Client: I have a starting design, a nanobody of 118 residues, against the bacterial thiamine biosynthesis protein ThiS, a small sulfur carrier protein. Residues are numbered sequentially along each chain.
Target sequence: MAQETSGELKLTVNGEMRRIAAGATIADLVESLGLNPQKVAVEHNAEIAPRSTLADVALADGDVLEIVHFVGGG
Starting design: QVQLQESGGGLVQAGGSLRLSCAGSGRSLSDFLVAWFRQAPGKEREFVSSIGPLRGRTVYRDSVKGRFTIARDNAANAVYLQMNSLKPEDTAVYYCAAYSLAEGSDYWGQGTQVTVSS

Predicted complex (target, then binder):
Amino acid sequence: MAQETSGELKLTVNGEMRRIAAGATIADLVESLGLNPQKVAVEHNAEIAPRSTLADVALADGDVLEIVHFVGGG
Amino acid sequence: QVQLQESGGGLVQAGGSLRLSCAGSGRSLSDFLVAWFRQAPGKEREFVSSIGPLRGRTVYRDSVKGRFTIARDNAANAVYLQMNSLKPEDTAVYYCAAYSLAEGSDYWGQGTQVTVSS
Repeated sequence: MAQETSGELKLTVNGEMRRIAAGATIADLVESLGLNPQKVAVEHNAEIAPRSTLADVALADGDVLEIVHFVGGG
Repeated sequence: QVQLQESGGGLVQAGGSLRLSCAGSGRSLSDFLVAWFRQAPGKEREFVSSIGPLRGRTVYRDSVKGRFTIARDNAANAVYLQMNSLKPEDTAVYYCAAYSLAEGSDYWGQGTQVTVSS
């Protein structure tokens, strides 16, 4: 059953729709992908988000993120 | 797939305390952002608090800051919401939700009733 839920965000992450609780930052999103915020490059709404700012930038409903991660040696 | 089970709700006098638990089974909650939501009769389900995965960053709705504390225990595969200084307006069914953006999945528990009498 569809529910109206205040405080849930809808985002586009690497071209796919995702949901997350309000108040999350870009760093929280990266960690929720299973990635290290220190080992990614992020575009937030078509602009580069400097890695040093990821923990301080709050996500907003409708945000579009492109995230590329650096794979450590396997 | 993770299944979430809330527990710890009940009837308590205003000013009292309760601790809610969100136990995960099937998968570790360590990779999830876990959030508590609540829904009072006739209202929309609303955000209460969340705890991030790795760093464990916490967020609270303003009306519960200083009264509620969210905590993660990865060894127990659970997330807790300690609720102090409860008010009648905190009366609601409390739900936990777990978000995995790697899978694009969110999982919800069945809810636990909290009733705060004046």
How does the design sit?

Consultant: CDR3 supplies Y99, which hydrogen-bonds target E8 and packs on target R19, I20 and A21, and L101, which lies against target I20, L29 and L33. In CDR2, R55 forms salt bridges with target D28 and E31, while R57 pairs with target D28 and hydrogen-bonds the backbone of target G23. L33 in CDR1 packs on target I20. Framework residues F37, E44, R45 and F47 run along the target's E4-to-G7 loop. The structures and the binding outcomes discussed here are all computed, and none is an experimental finding.

Client: The first variant combines Y99L, L101H and D106S, all in CDR3. What is at stake?

Consultant: Y99 and L101 make the contacts just described, and L101 also has backbone hydrogen bonds with target R18 and S32. D106 forms a salt bridge with target R19 but sits close to target E8, which is also negative. Against the starting design, our first reference, the variant is predicted to bind far worse. The model finds no dependable placement for the new residues. A likely factor is that leucine cannot replace tyrosine's hydrogen bond to E8, though the three mutations can't be separated. The reference stays.

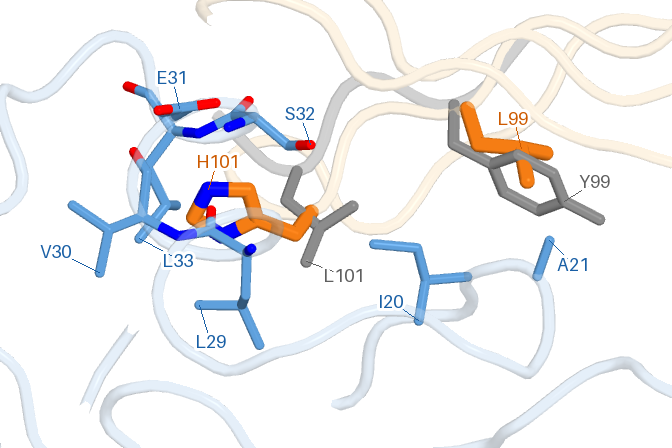
Y99L and L101H in orange over the old side chains in gray, laid onto the earlier pose, with target I20, L29, S32 and L33 in blue. These views use one predicted model apiece and draw its polar contacts as dashes; some don't hold up in repeat predictions, and the text doesn't count them.

Client: Next, R55M in CDR2 with Y99I in CDR3?

Consultant: R55 holds the salt bridges to target D28 and E31, and Y99 holds E8 and the surface beside it. This variant scores far below the reference, again without a trustworthy pose. Methionine has no charge to offer two acidic residues, which probably contributes. The reference is unchanged.

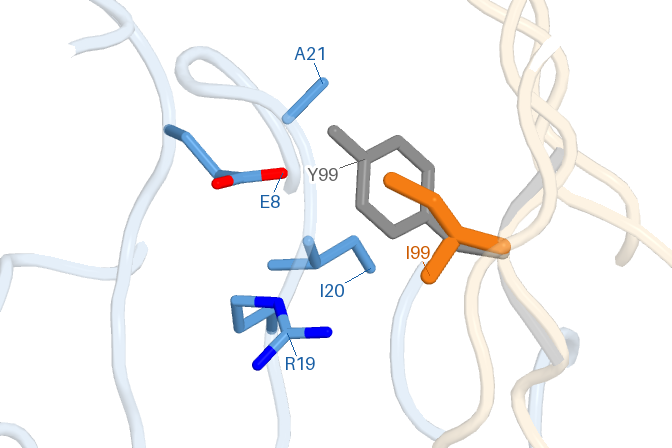
Y99I laid onto the earlier pose, near target E8, R19, I20 and A21.

Client: And A102E with G104K, both in CDR3?

Consultant: A102 packs on target L33, and G104 only comes near target R18. The pair is predicted to destabilize the complex severely, and neither new side chain is placed with confidence. Lysine brings a positive charge towards R18, already positive, which may be part of the problem. We keep the starting design.

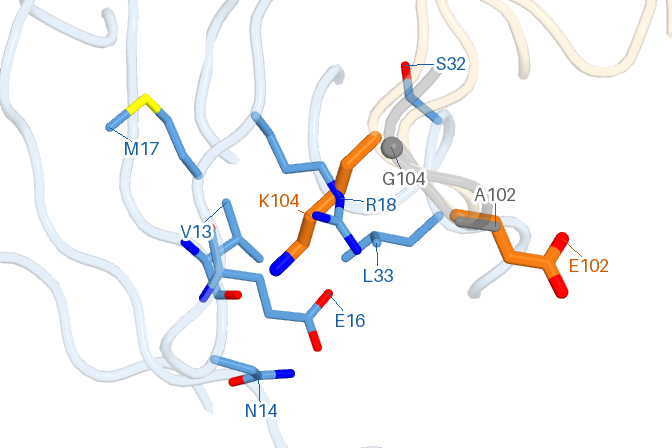
A102E and G104K laid onto the earlier pose, with target E16, R18, S32 and L33.

Client: Now four mutations together: L33Y in CDR1, G52S and P53L in CDR2, and A102M in CDR3.

Consultant: L33 packs on target I20, P53 on target E31 and A102 on target L33, while G52 has no steady contact. This variant comes out ahead in the prediction and becomes the reference, so all four mutations carry forward. Y33 now packs on target I20, A24 and D28. S52 comes close to D28 and E31, and L53 packs on S32 instead of E31. M102 stays on L33 and takes over a backbone hydrogen bond with S32 that L101 had made. The broader reach of tyrosine may help, but the gain belongs to the set.

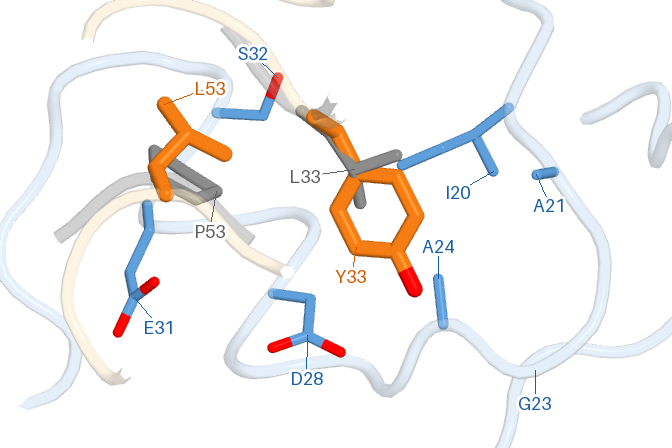
L33Y and P53L beside target I20, A24, D28, E31 and S32.

Client: On that reference, S50R in CDR2 and Y99E in CDR3?

Consultant: S50 lies near target A22 without much contact, and Y99 still bonds to E8 and packs around it. The prediction is a large loss, with no reliable position for either replacement. Glutamate at 99 would set a negative charge against target E8, a plausible source of repulsion. Both mutations are dropped.

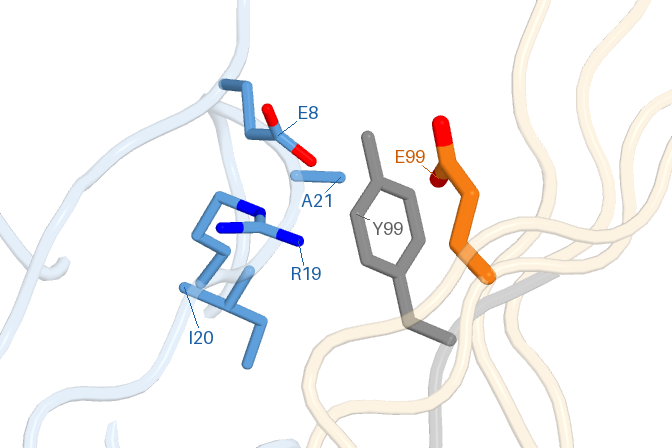
Y99E facing target E8, R19, I20 and A21.

Client: What about Y33M, L53S, L54Y and M102A?

Consultant: Y33 packs on target I20, A24 and D28, L53 on S32, L54 on E31, and M102 on L33. The variant is predicted to bind far worse, although here the model does settle on a pose. M33 covers I20, A21, G23 and A24 but leaves D28. S53 merely nears D28. Y54 spreads over A27, D28, E31, P37 and A55 of the target, and A102 packs on S32 instead of L33. Meanwhile R55 loses its salt bridges to D28 and E31, a loss that may outweigh the added packing. The reference holds.

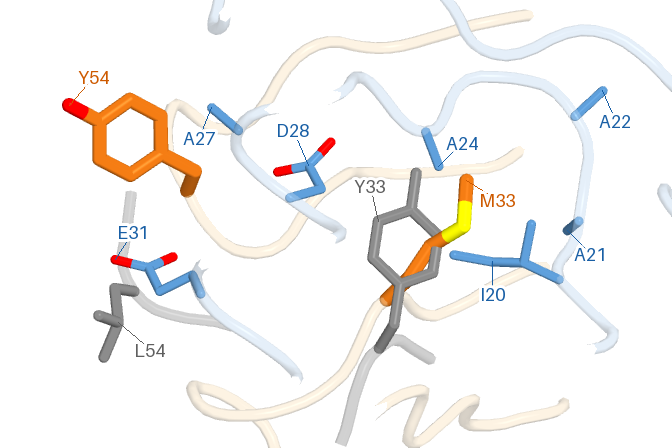
Y33M and L54Y among target I20, A24, A27, D28 and E31.

Client: R55Y, L101W and G104N?

Consultant: R55 is paired with target D28 and E31. L101 packs on R18, I20, L29, S32 and L33 and has backbone hydrogen bonds to R18 and S32, while G104 only nears R18. This one falls far behind the reference in the prediction, and the model can't place the new side chains securely. Tyrosine at 55 lacks the positive charge that answers the two acids, a probable cost. Nothing carries forward.

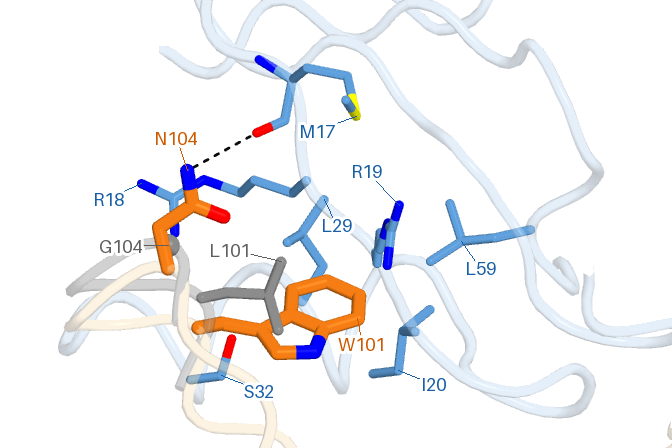
L101W and G104N near target R18, I20, L29 and S32.

Client: Y33L, L54R and M102A? Two of those restore starting residues.

Consultant: Yes, at 33 and 102. Y33 touches target I20, A24 and D28, L54 packs on E31, and M102 packs on L33. The result is a large predicted loss, with no pose to rely on. Charge doesn't explain it, since arginine at 54 should suit acidic E31, so the cause stays open. The reference remains as it was.

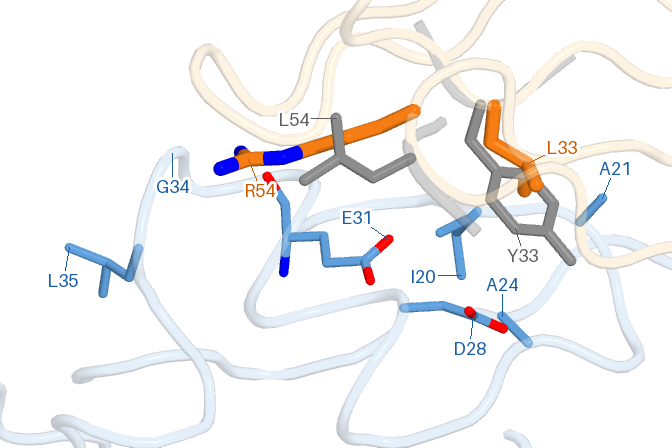
Y33L and L54R laid onto the earlier pose, near target I20, A24, D28 and E31.

Client: Then S100N, E103D and D106N, all in CDR3.

Consultant: S100 comes close to target S32, and E103 has no steady contact. D106 has its salt bridge with R19 and its uneasy closeness to E8. The variant is predicted to stabilize the complex relative to the reference, and it takes over that role with all three mutations. N106 packs on R19, D103 comes near R18, and N100 has no steady contact. Elsewhere, the backbones of R55 and M102 gain hydrogen bonds to E31 and R18, while M102 gives up its backbone bond with S32. Asparagine removes a negative charge from beside E8, which may repay the lost salt bridge.

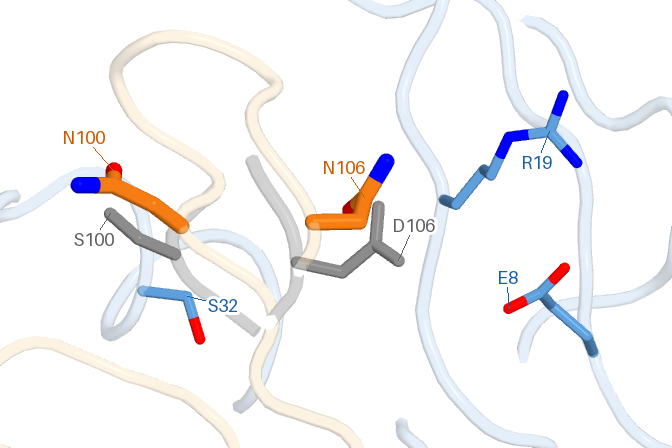
S100N and D106N with target E8, R19 and S32.

Client: R55N and V59S in CDR2, plus Y99K?

Consultant: R55 has a salt bridge and a backbone hydrogen bond to target E31, V59 packs on G23, and Y99 bonds to E8 and packs on R19 and I20. The variant scores far below the reference, and its new contacts can't be read with any confidence. Asparagine is neutral, so the charge pairing with E31 would go, a likely part of the loss. All three mutations are set aside.

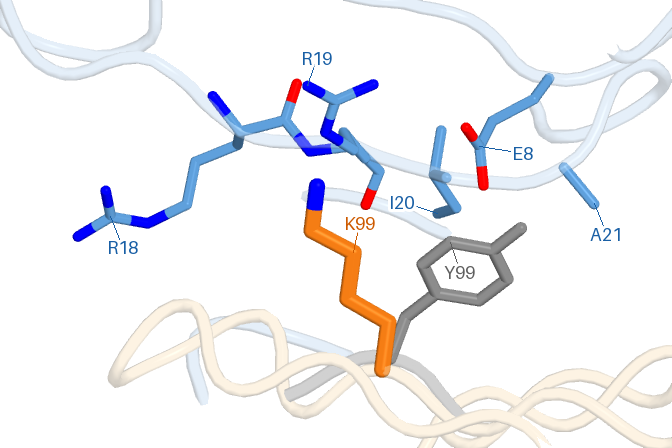
Y99K laid onto the earlier pose, near target E8, R19, I20 and A21.

Client: D103Y with N106G?

Consultant: D103 sits close to target R18, and N106 packs on R19. Together the mutations give a predicted loss, a clear one but not among the largest. Neither new residue keeps a steady contact. F37 and Y99 now pack on A21 and L101 on R19, but the backbone hydrogen bonds from R55 to E31 and from M102 to R18 disappear. Glycine has no side chain to lay over R19, which could account for some of it. The reference stands.

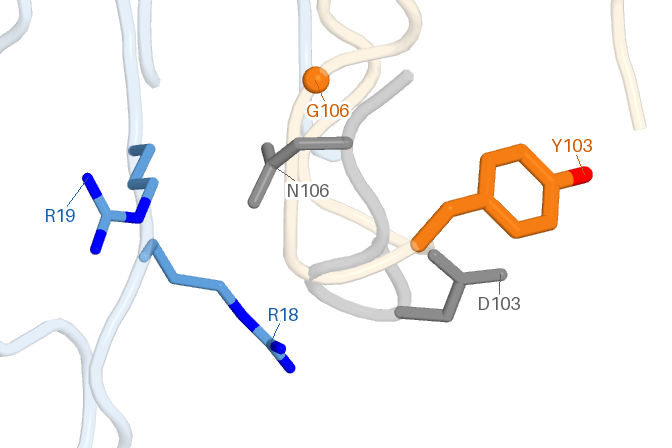
D103Y and N106G beside target R18 and R19.

Client: L53N, L54Y, M102K and G104Q?

Consultant: L53 packs on target E31 and S32, L54 on E31, and M102 on L33, while G104 only nears R18. The set is predicted to bind far worse. There are new contacts: Y54 packs on A27, E31 and P37, and Q104 hydrogen-bonds E16 and packs on R18. N53 is left merely close to E31, and K102 still lies on L33. A charged lysine is a poor match for that greasy leucine, which may weigh against the variant. The reference is kept.

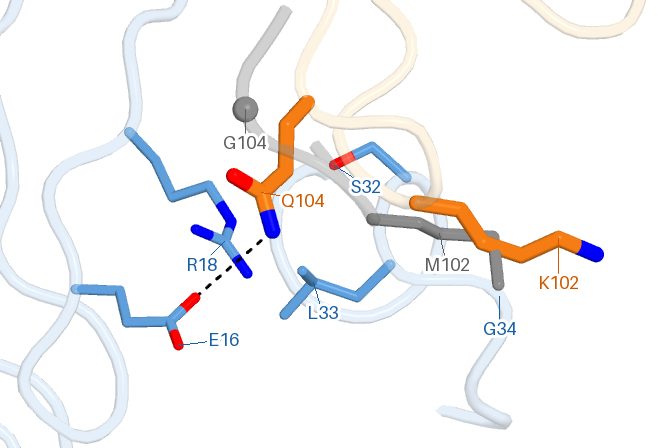
M102K and G104Q near target E16, R18, S32 and L33.

Client: A gentler pair: L101M and G104A.

Consultant: L101 packs on target R18, I20, L29 and S32 and has a backbone hydrogen bond to R18. G104 is only near R18. The pair comes out behind in the prediction, by a plain margin. Yet M101 keeps those contacts and adds R19, L33 and a backbone bond with S32, while A104 changes little. The backbone bonds from R55 to E31 and from M102 to R18 are lost, but the contacts alone don't settle why the variant falls back. Neither mutation is kept.

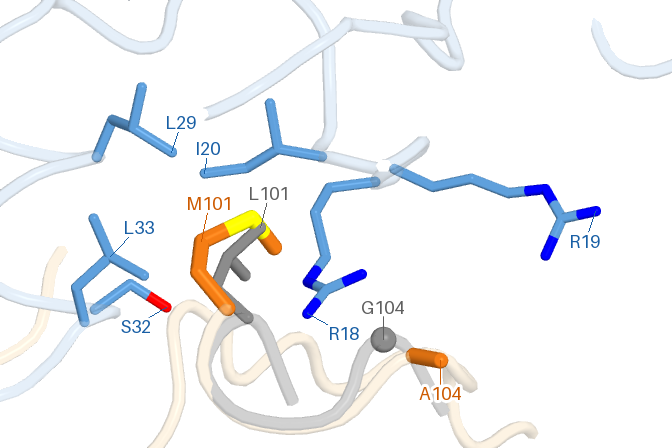
L101M and G104A around target R18, I20, L29, S32 and L33.

Client: S52A in CDR2 with G104L in CDR3?

Consultant: S52 lies close to target D28 and E31, and G104 to R18. The complex is predicted to be strongly destabilized. A52 is near D28 only, and L104 hovers by E16 and R18. Backbone hydrogen bonds from L54 and R55 to E31, and from M102 to R18, are gone. Greasy leucine gains little beside two charged residues, a possible contributor. We stay with the reference.

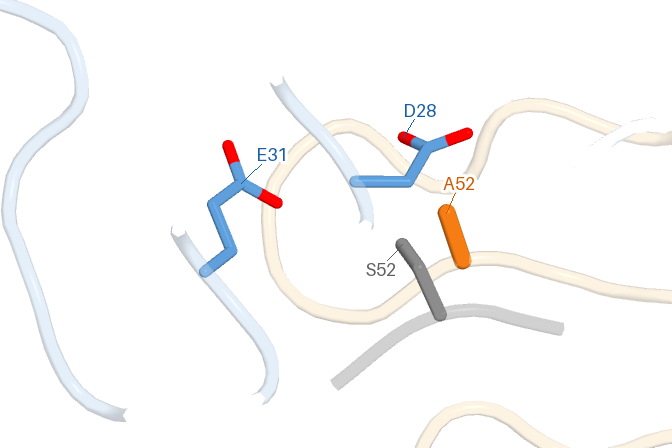
S52A near target D28 and E31.

Client: L53R and T58P, both in CDR2?

Consultant: L53 packs on target E31 and S32, and T58 has no steady contact. This variant scores above the reference and replaces it, carrying both mutations forward. R53 makes a backbone hydrogen bond to E31, and its side chain hydrogen-bonds E31's backbone. P58 still touches nothing steadily, and R45 gains a hydrogen bond to T5. Positive arginine plausibly suits acidic E31 better than leucine does, though T58P can't be ruled out as a contributor.

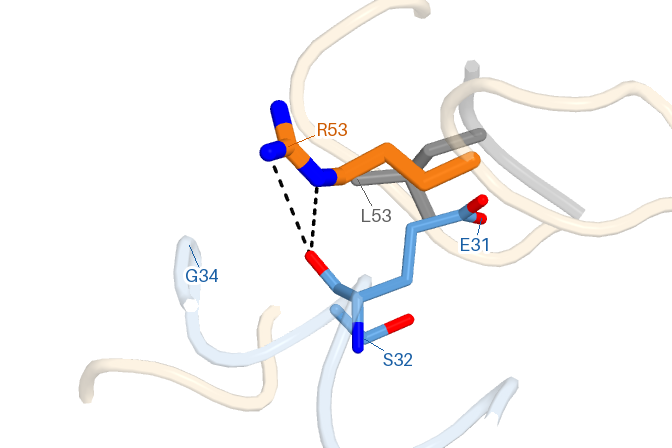
L53R beside target E31, S32 and G34.

Client: L101F and D103E on the new reference?

Consultant: L101 packs on target R18, I20, L29 and S32, and D103 sits near R18. The variant is predicted to bind far worse. F101 nonetheless keeps the backbone bond to R18 and adds packing on R19 and L33, and E103 remains near R18. M102 loses its backbone bond to R18. The contacts don't explain so large a drop; a bulkier ring that fits poorly is only a guess. Both mutations are dropped.

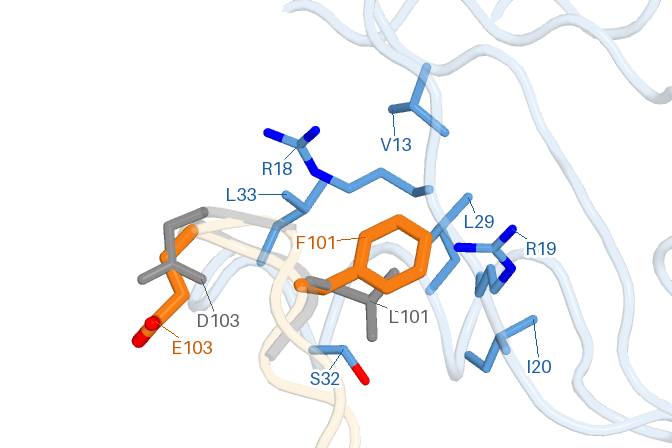
L101F and D103E near target R18, I20, L29, S32 and L33.

Client: And L54V with D103Y?

Consultant: L54 packs on target E31 and has a backbone hydrogen bond to it, while D103 lies near R18. This is a predicted loss of plain size, so the reference is retained. V54 keeps both contacts with E31, and Y103 is still near R18. Tyrosine lacks the negative charge that aspartate holds near R18, which may matter, but the contacts show little else.

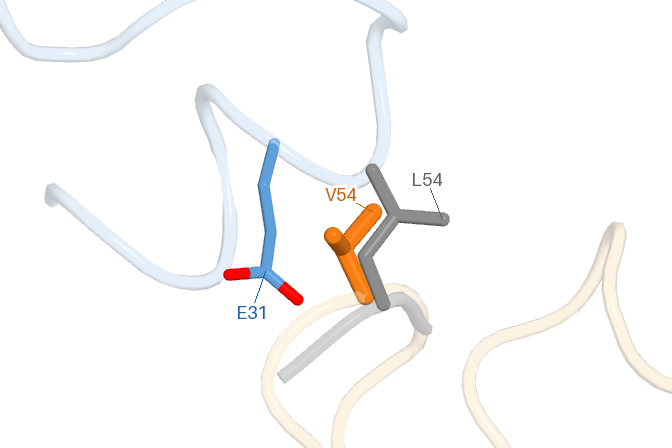
L54V against target E31.

Client: Which design leads overall?

Consultant: The one carrying L33Y, G52S, P53R, T58P, S100N, A102M, E103D and D106N. It is predicted to bind far better than the starting design, with a confidently modelled interface.
Final design: QVQLQESGGGLVQAGGSLRLSCAGSGRSLSDFYVAWFRQAPGKEREFVSSISRLRGRPVYRDSVKGRFTIARDNAANAVYLQMNSLKPEDTAVYYCAAYNLMDGSNYWGQGTQVTVSS

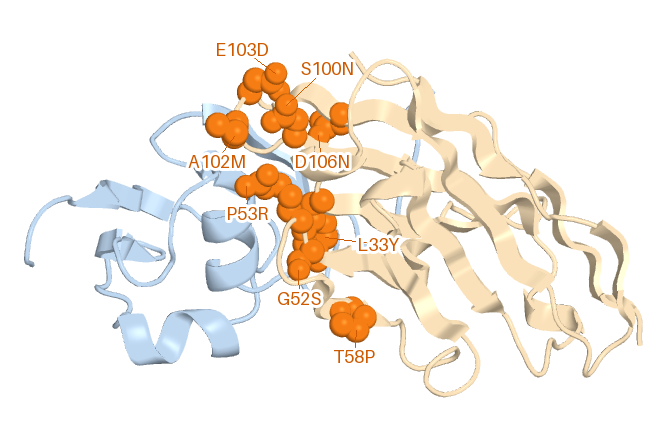
The whole final complex, with the target in pale blue, the binder in pale orange and the changed side chains as orange spheres.

Client: What does this target want from a binder?

Consultant: The predictions favor a positive CDR2 facing target D28 and E31. Arginine at 55 is the safest choice: methionine, tyrosine and asparagine all appear in variants that lose heavily. Arginine at 53 comes with a gain, and serine at 52 sits in the leading design. Leucine at 54 is best left alone, since tyrosine, arginine and valine all come with losses.

In CDR3, they favor tyrosine at 99, which combines an aromatic ring with a hydrogen bond to target E8. Leucine, isoleucine, glutamate and lysine there all accompany large losses. Leucine at 101 suits the surface around target I20 and L29; histidine, tryptophan, methionine and phenylalanine all fall behind, so extra bulk or packing is no guarantee. Methionine at 102 fits target L33, where a charged residue is best avoided. Glycine at 104 outlasts every replacement tried, and asparagine at 106 covers target R19 without adding negative charge near E8.

In CDR1, tyrosine at 33 is favored over leucine or methionine. Every variant here combines mutations, so these are preferences drawn from sets, not proven effects of single residues.